# Mutating a nanobody against the iron transporter FeoA

Our target is the iron transporter FeoA: MPNNVCLLSDLTPGDSAIITSISEEAPDAVRRRLNDLGFAPGTPITMTRRAPMGDPSMFRLRDYNICLRKSEAQQLHVTTPTSP

Our starting nanobody, numbered sequentially along its chain: QVQLVESGGGLVQAGGSLRLSCTASGYSINIILFAWYRQAPGKERELVAAISIGGSTKYADSVKGRFTISRDNTKNTVSLQMDSLKPEDTAVYYCNAIDQDRGGFLAWEFWGQGTQVTVSS

The predicted pose of the binder on its target:
Amino acid sequence: MPNNVCLLSDLTPGDSAIITSISEEAPDAVRRRLNDLGFAPGTPITMTRRAPMGDPSMFRLRDYNICLRKSEAQQLHVTTPTSP
Amino acid sequence: QVQLVESGGGLVQAGGSLRLSCTASGYSINIILFAWYRQAPGKERELVAAISIGGSTKYADSVKGRFTISRDNTKNTVSLQMDSLKPEDTAVYYCNAIDQDRGGFLAWEFWGQGTQVTVSS
Repeated sequence: MPNNVCLLSDLTPGDSAIITSISEEAPDAVRRRLNDLGFAPGTPITMTRRAPMGDPSMFRLRDYNICLRKSEAQQLHVTTPTSP
Repeated sequence: QVQLVESGGGLVQAGGSLRLSCTASGYSINIILFAWYRQAPGKERELVAAISIGGSTKYADSVKGRFTISRDNTKNTVSLQMDSLKPEDTAVYYCNAIDQDRGGFLAWEFWGQGTQVTVSS
């Protein structure tokens, strides 16, 4: 599949992506916890909806749903299928 | 684990008022957003009102001017004052909360069991 490299924070409701890496600028504790929760390279993730105030965003990963604020989601690099 | 307990639903005549309340409880909770949603039979669940920890609010167009959301951050309680009720406001009303966990970067969404509001003509 063609790839569009972007940040998890760039997704909009309904978008799916594959996690590629966690930003080198993320604090070690954040990186470690994200890894423990399964935000590993190759993991599919879907942005499902945005909270009423525009933040946080809600994502489906593995068998669970999780909320990330924009500041947290921007620490995750993803690839999406080529589209606008 | 956060539990949400709703109260205040019931049967009311059109033009009347009800006040819904929802209290969040749990260990070391920090509710960054409360919201009320509603679902009428055969319809999708829809946002009614939301309030952030900082006090910012959002309302569905259909309830603006009639409903008021408020929160007490000390008690972790959200309320919805519903005035000028109409039969079309009849629905199950759900309390919704987003709790930000220790560490400050992850959050989790919780739902109450729902409380019935019935507005008779």

All structures and binding changes here are computed predictions, not measurements.

1. We begin with p.Glu109Ser. This CDR3 glutamate forms a salt bridge with FeoA's Arg49 and rests against its Met58. The change seems to hurt predicted binding badly, so we keep the starting design as our parent. The mutant has no reliable pose, probably because serine lacks both the charge and the reach to hold Arg49.

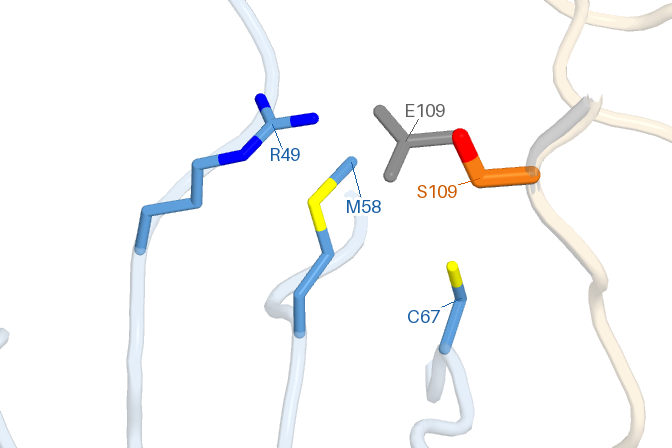
Here is p.Glu109Ser laid onto the parent's pose, with the old side chain gray, the new one orange and FeoA's Arg49, Met58 and Cys67 blue. Dashes in these pictures mark polar contacts in a single prediction; the description keeps to bonds found in a majority of the models.

2. Next is p.Ile98Glu, at a CDR3 residue lying against the target's Pro56 and Met58. The mutant's predicted grip is far looser than before, and we discard it. No convincing complex emerges; burying a charge against these nonpolar residues is presumably costly.

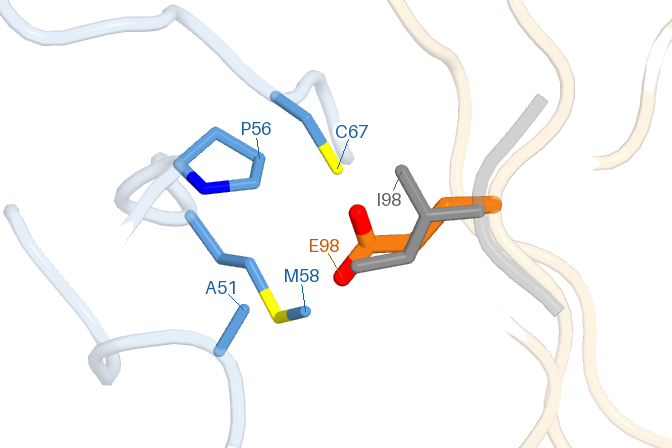
We see p.Ile98Glu with FeoA's Ala51, Pro56, Met58 and Cys67.

3. In CDR1, p.Leu33Tyr replaces a leucine touching the target's loop residues Pro52 and Met53. Modelled with FeoA, this mutant is seemingly a weaker binder, so the parent stays. Tyrosine keeps Met53 but trades Pro52 for Pro56, while the binder's Trp108 picks up FeoA's Tyr64. Perhaps the bulky ring shifts the fit.

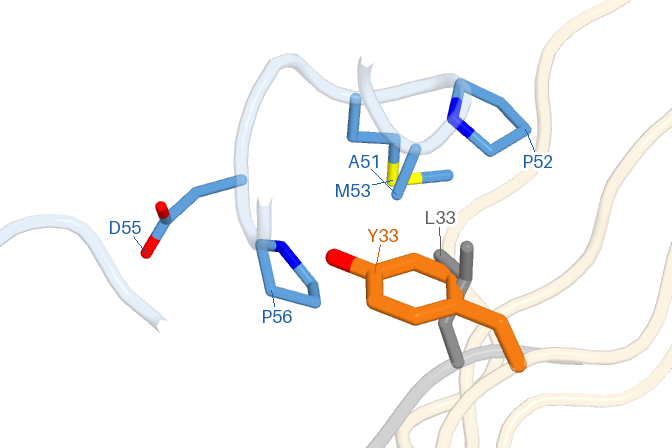
This is p.Leu33Tyr beside FeoA's Pro52, Met53 and Pro56.

4. Now take p.Gly104Lys, at a CDR3 glycine with no lasting target contact. With lysine in place, FeoA is predicted to be engaged about as well as by the parent, which we retain. Lysine finds no steady partner either, and may simply face solvent.

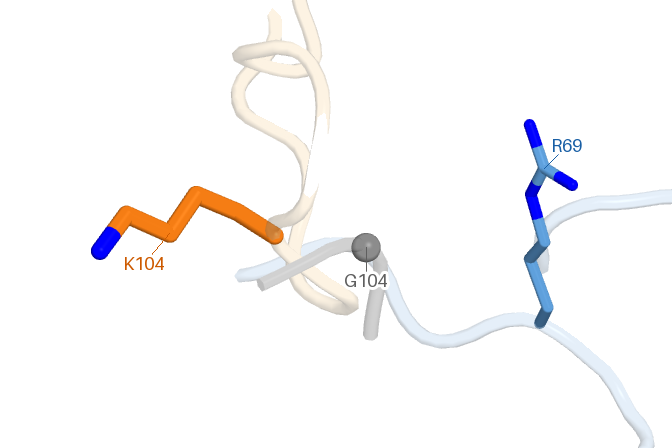
The view shows p.Gly104Lys and FeoA's Arg69.

5. With p.Ile98Val, we shorten the side chain resting on the target's Pro56 and Met58. The change seems to hurt predicted binding severely, and we drop it. The mutant cannot be placed with confidence. Valine is only a carbon smaller, which suggests a closely fitted site.

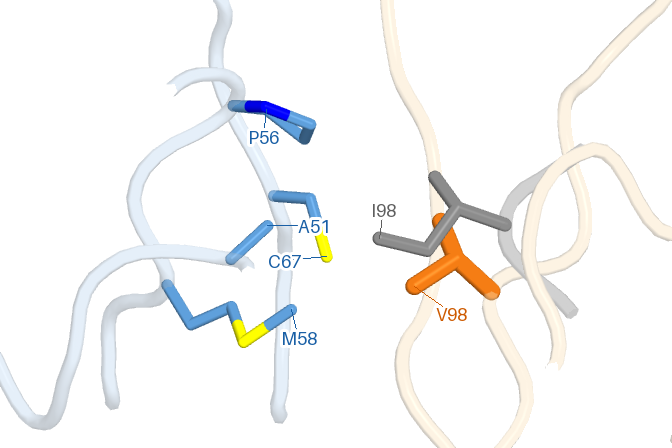
Here p.Ile98Val appears with FeoA's Pro56, Met58 and Cys67.

6. Next comes p.Ala107Met. This CDR3 alanine makes a backbone-to-backbone hydrogen bond with Cys67, on a target strand. The mutant's modelled grip is tighter than before, and it becomes the parent. The bond survives, and methionine adds packing against FeoA's Pro56, Cys67, Leu68 and Arg69; the binder's Phe105 also reaches Leu68. The long, flexible side chain likely covers surface that alanine leaves bare.

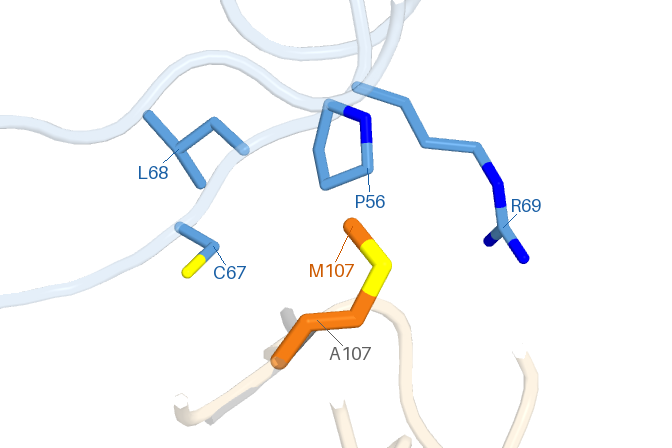
We see p.Ala107Met among FeoA's Pro56, Cys67, Leu68 and Arg69.

7. On this parent, p.Ile98Ala cuts the side chain touching FeoA's Pro56 and Met58 down to a methyl group. The modelled mutant is seemingly a much weaker binder, and we set it aside. It has no dependable pose, plausibly because alanine leaves a hollow in the interface.

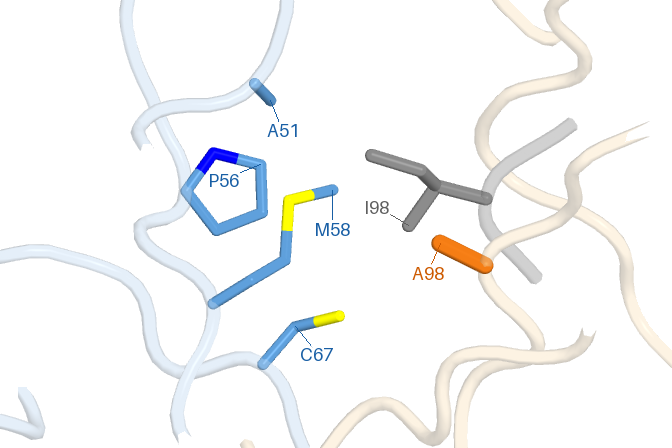
This is p.Ile98Ala with FeoA's Ala51, Pro56 and Met58.

8. In CDR2, p.Ser56Pro alters a serine that only grazes the target's Met53. With this mutation, FeoA is predicted to be engaged about as well as before, so the parent stands. The proline also just brushes Met53, suggesting a peripheral position that tolerates a stiffer backbone.

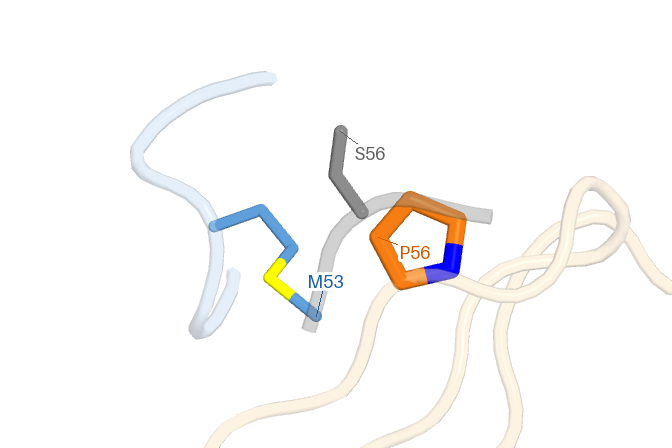
The binder's p.Ser56Pro is drawn beside FeoA's Met53.

9. Now consider p.Phe105Asn. This CDR3 ring lies against the target's Val30, Arg33, Leu34, Leu68 and Glu72, a largely helical surface. The change seems to hurt predicted binding, and we leave it behind. Asparagine keeps only Arg33; a small polar amide is probably a poor match for the nonpolar side chains here.

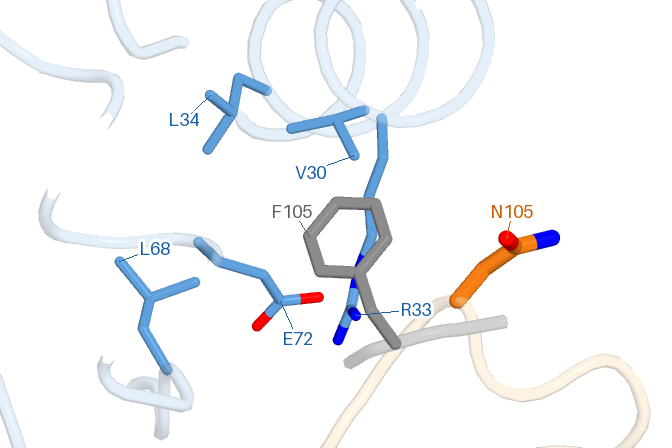
Here is p.Phe105Asn with FeoA's Val30, Arg33, Leu34, Leu68 and Glu72.

10. We revisit p.Ile98Val, now alongside the binder's Met107, with the isoleucine still on FeoA's Pro56 and Met58. The predicted grip is looser than the parent's, so isoleucine stays. This time there is a pose, but valine loses Pro56 and merely skims the target's Met58 and Cys67. It appears too short to fill the site.

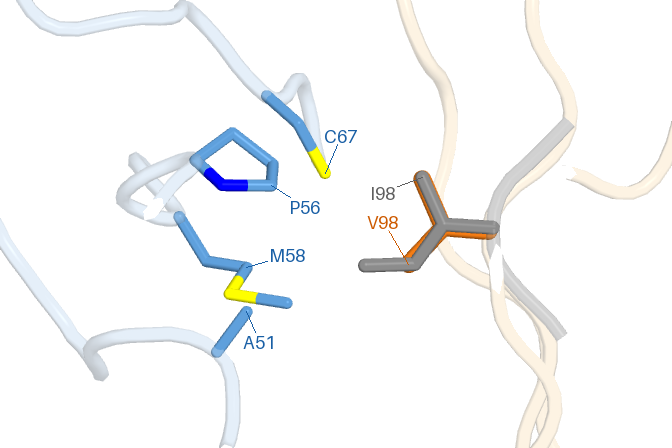
We see p.Ile98Val near FeoA's Pro56, Met58 and Cys67.

11. Back in CDR2, p.Ser52Trp replaces a serine in faint contact with the target's Met53. In the modelled complex, the mutant is seemingly a far weaker binder, and we reject it. No trustworthy pose is found. Losing so light a contact hardly explains that; more likely, tryptophan has no room beside the target loop.

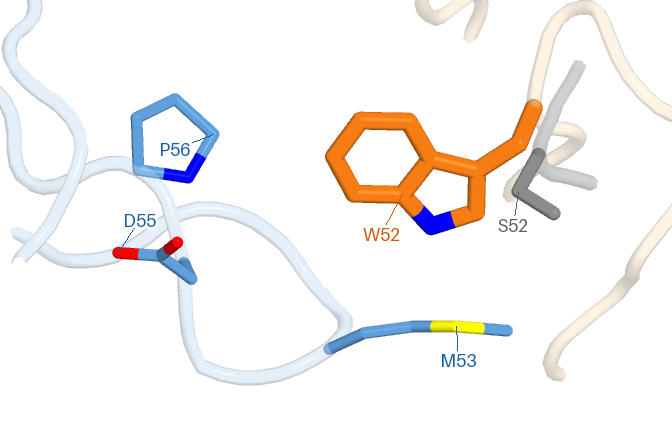
The view shows p.Ser52Trp with FeoA's Met53, Asp55 and Pro56.

12. With p.Ser56Arg, we return to the other CDR2 serine brushing FeoA's Met53. The target is predicted to be engaged about as well as by the parent, which we keep. Arginine makes the same glancing contact, so this position seems to have room for size and charge without rewarding them.

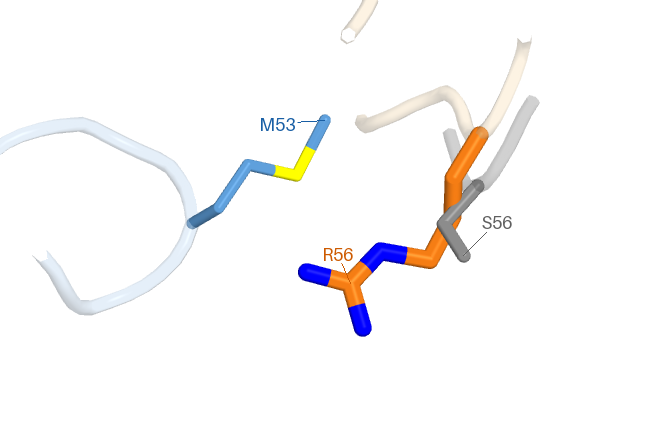
This is p.Ser56Arg next to FeoA's Met53.

13. Next, p.Gln100Asp changes a CDR3 glutamine that hydrogen-bonds to the target's loop residue Arg69. The change seems to hurt predicted binding, and glutamine stays. Aspartate scarcely reaches Arg69, which bonds instead to the backbone of the binder's Gly104, while the binder's Phe105 loses FeoA's Leu68. An opposite charge apparently cannot make up for a shorter reach.

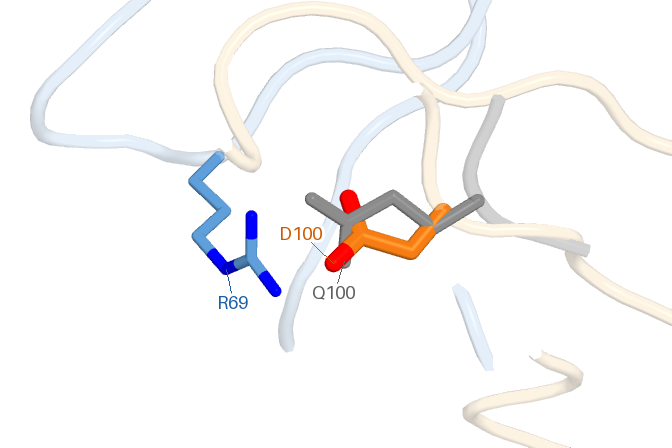
Here p.Gln100Asp is shown with FeoA's Arg69.

14. Now p.Phe105Met replaces the ring touching the target's Val30, Arg33, Leu34, Leu68 and Glu72. The mutant's computed grip is looser than before, so we pass over it. Like asparagine, methionine holds only Arg33. Being nonpolar is apparently not enough, and this flexible chain may have the wrong shape.

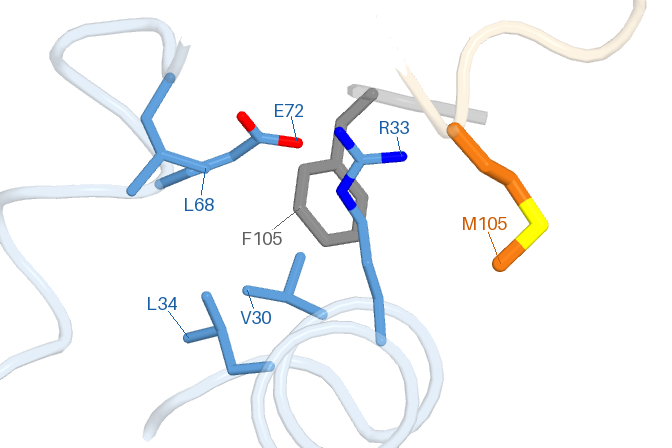
We see p.Phe105Met with FeoA's Val30, Arg33, Leu34, Leu68 and Glu72.

15. Next door, p.Leu106Val shortens a side chain nestled against the target's Arg33, Leu37 and Ile66. Modelled with FeoA, this mutant is seemingly a stronger binder, and it becomes our parent. Valine keeps Leu37 and Ile66 but releases Arg33. The contacts alone don't explain the gain; perhaps valine's liking for an extended backbone helps beside the target strand.

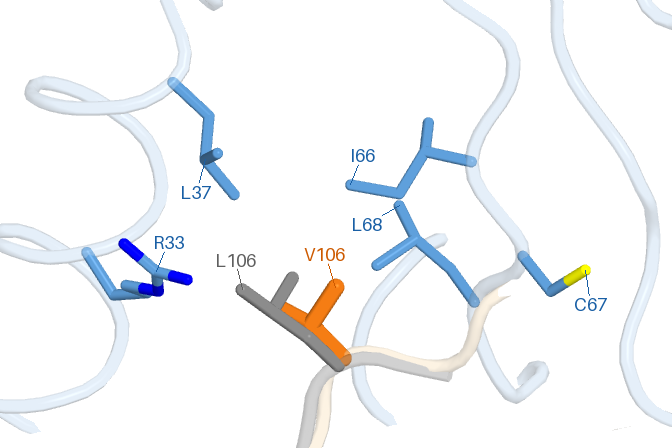
This is p.Leu106Val near FeoA's Arg33, Leu37 and Ile66.

16. In CDR1, p.Leu33Asp puts a charge where leucine meets the target's Pro52 and Met53. With aspartate in place, FeoA is predicted to be engaged about as well as before, so we keep leucine. Aspartate only brushes FeoA's Met53 and Asp55, and the binder's Lys58 loses Met53. Leucine's packing thus looks dispensable, and tyrosine's trouble was more likely its bulk.

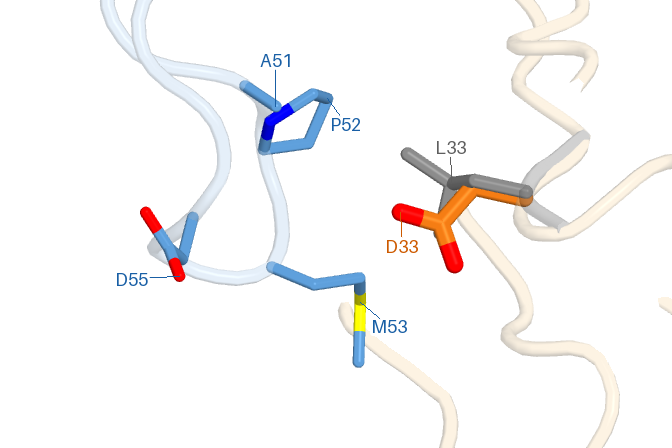
The view shows p.Leu33Asp with FeoA's Pro52, Met53 and Asp55.

17. With p.Phe105Ile, we again replace the ring on the target's Val30, Arg33, Leu34, Leu68 and Glu72. The change seems to help predicted binding, and we carry it forward. Isoleucine sits on FeoA's helical Ala29, Val30 and Arg33, while the target's Leu68 passes from the binder's Met107 to Val106. A stiff, branched side chain may suit this helix better than asparagine or methionine, although those were tried before Val106 arrived.

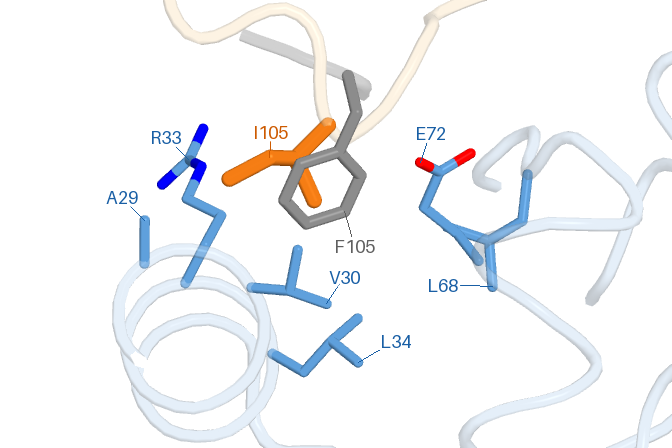
Here is p.Phe105Ile with FeoA's Ala29, Val30, Arg33 and Leu68.

Our best design combines p.Ala107Met, p.Leu106Val and p.Phe105Ile. It has a confidently modelled interface and is predicted to bind far better than the start.

Its sequence is: QVQLVESGGGLVQAGGSLRLSCTASGYSINIILFAWYRQAPGKERELVAAISIGGSTKYADSVKGRFTISRDNTKNTVSLQMDSLKPEDTAVYYCNAIDQDRGGIVMWEFWGQGTQVTVSS

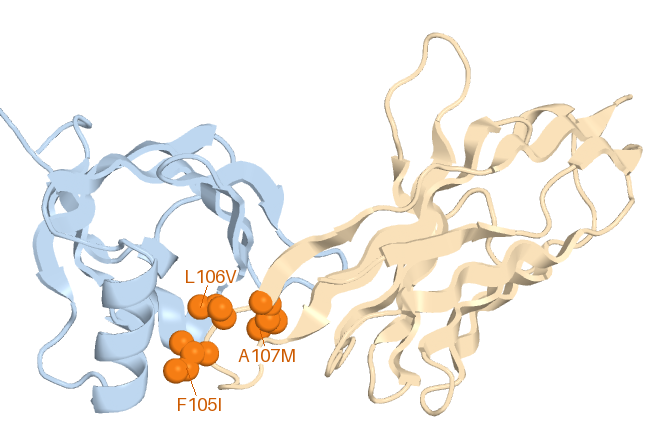
The final complex shows FeoA in pale blue, the nanobody in pale orange and the mutated side chains as orange spheres.

So what does FeoA want? The predictions favor a well-fitted nonpolar stretch in CDR3: branched Ile105 on the target's helix, compact Val106 on its Leu37, Ile66 and Leu68, and long Met107 across its Pro56 and Arg69, with the backbone bonded to its Cys67. They also favor keeping the binder's Ile98 against FeoA's Pro56 and Met58, Glu109 paired with FeoA's Arg49, and glutamine over aspartate at binder position 100.

Other modelled contacts go untested by mutation. The binder's Trp108 covers FeoA's Leu37 and Tyr64 through Ile66, Asp101 pairs with FeoA's Arg33, and Tyr37 bonds to FeoA's Arg49. The binder's Leu47, Ala50 and Lys58 surround the target's Pro52.

On the binder, the predictions argue against shrinking or charging position 98, removing the acid at 109, placing asparagine or methionine at 105, and adding large rings at 33 or 52. Positions 56 and 104 accept the substitutions tried, with no predicted gain.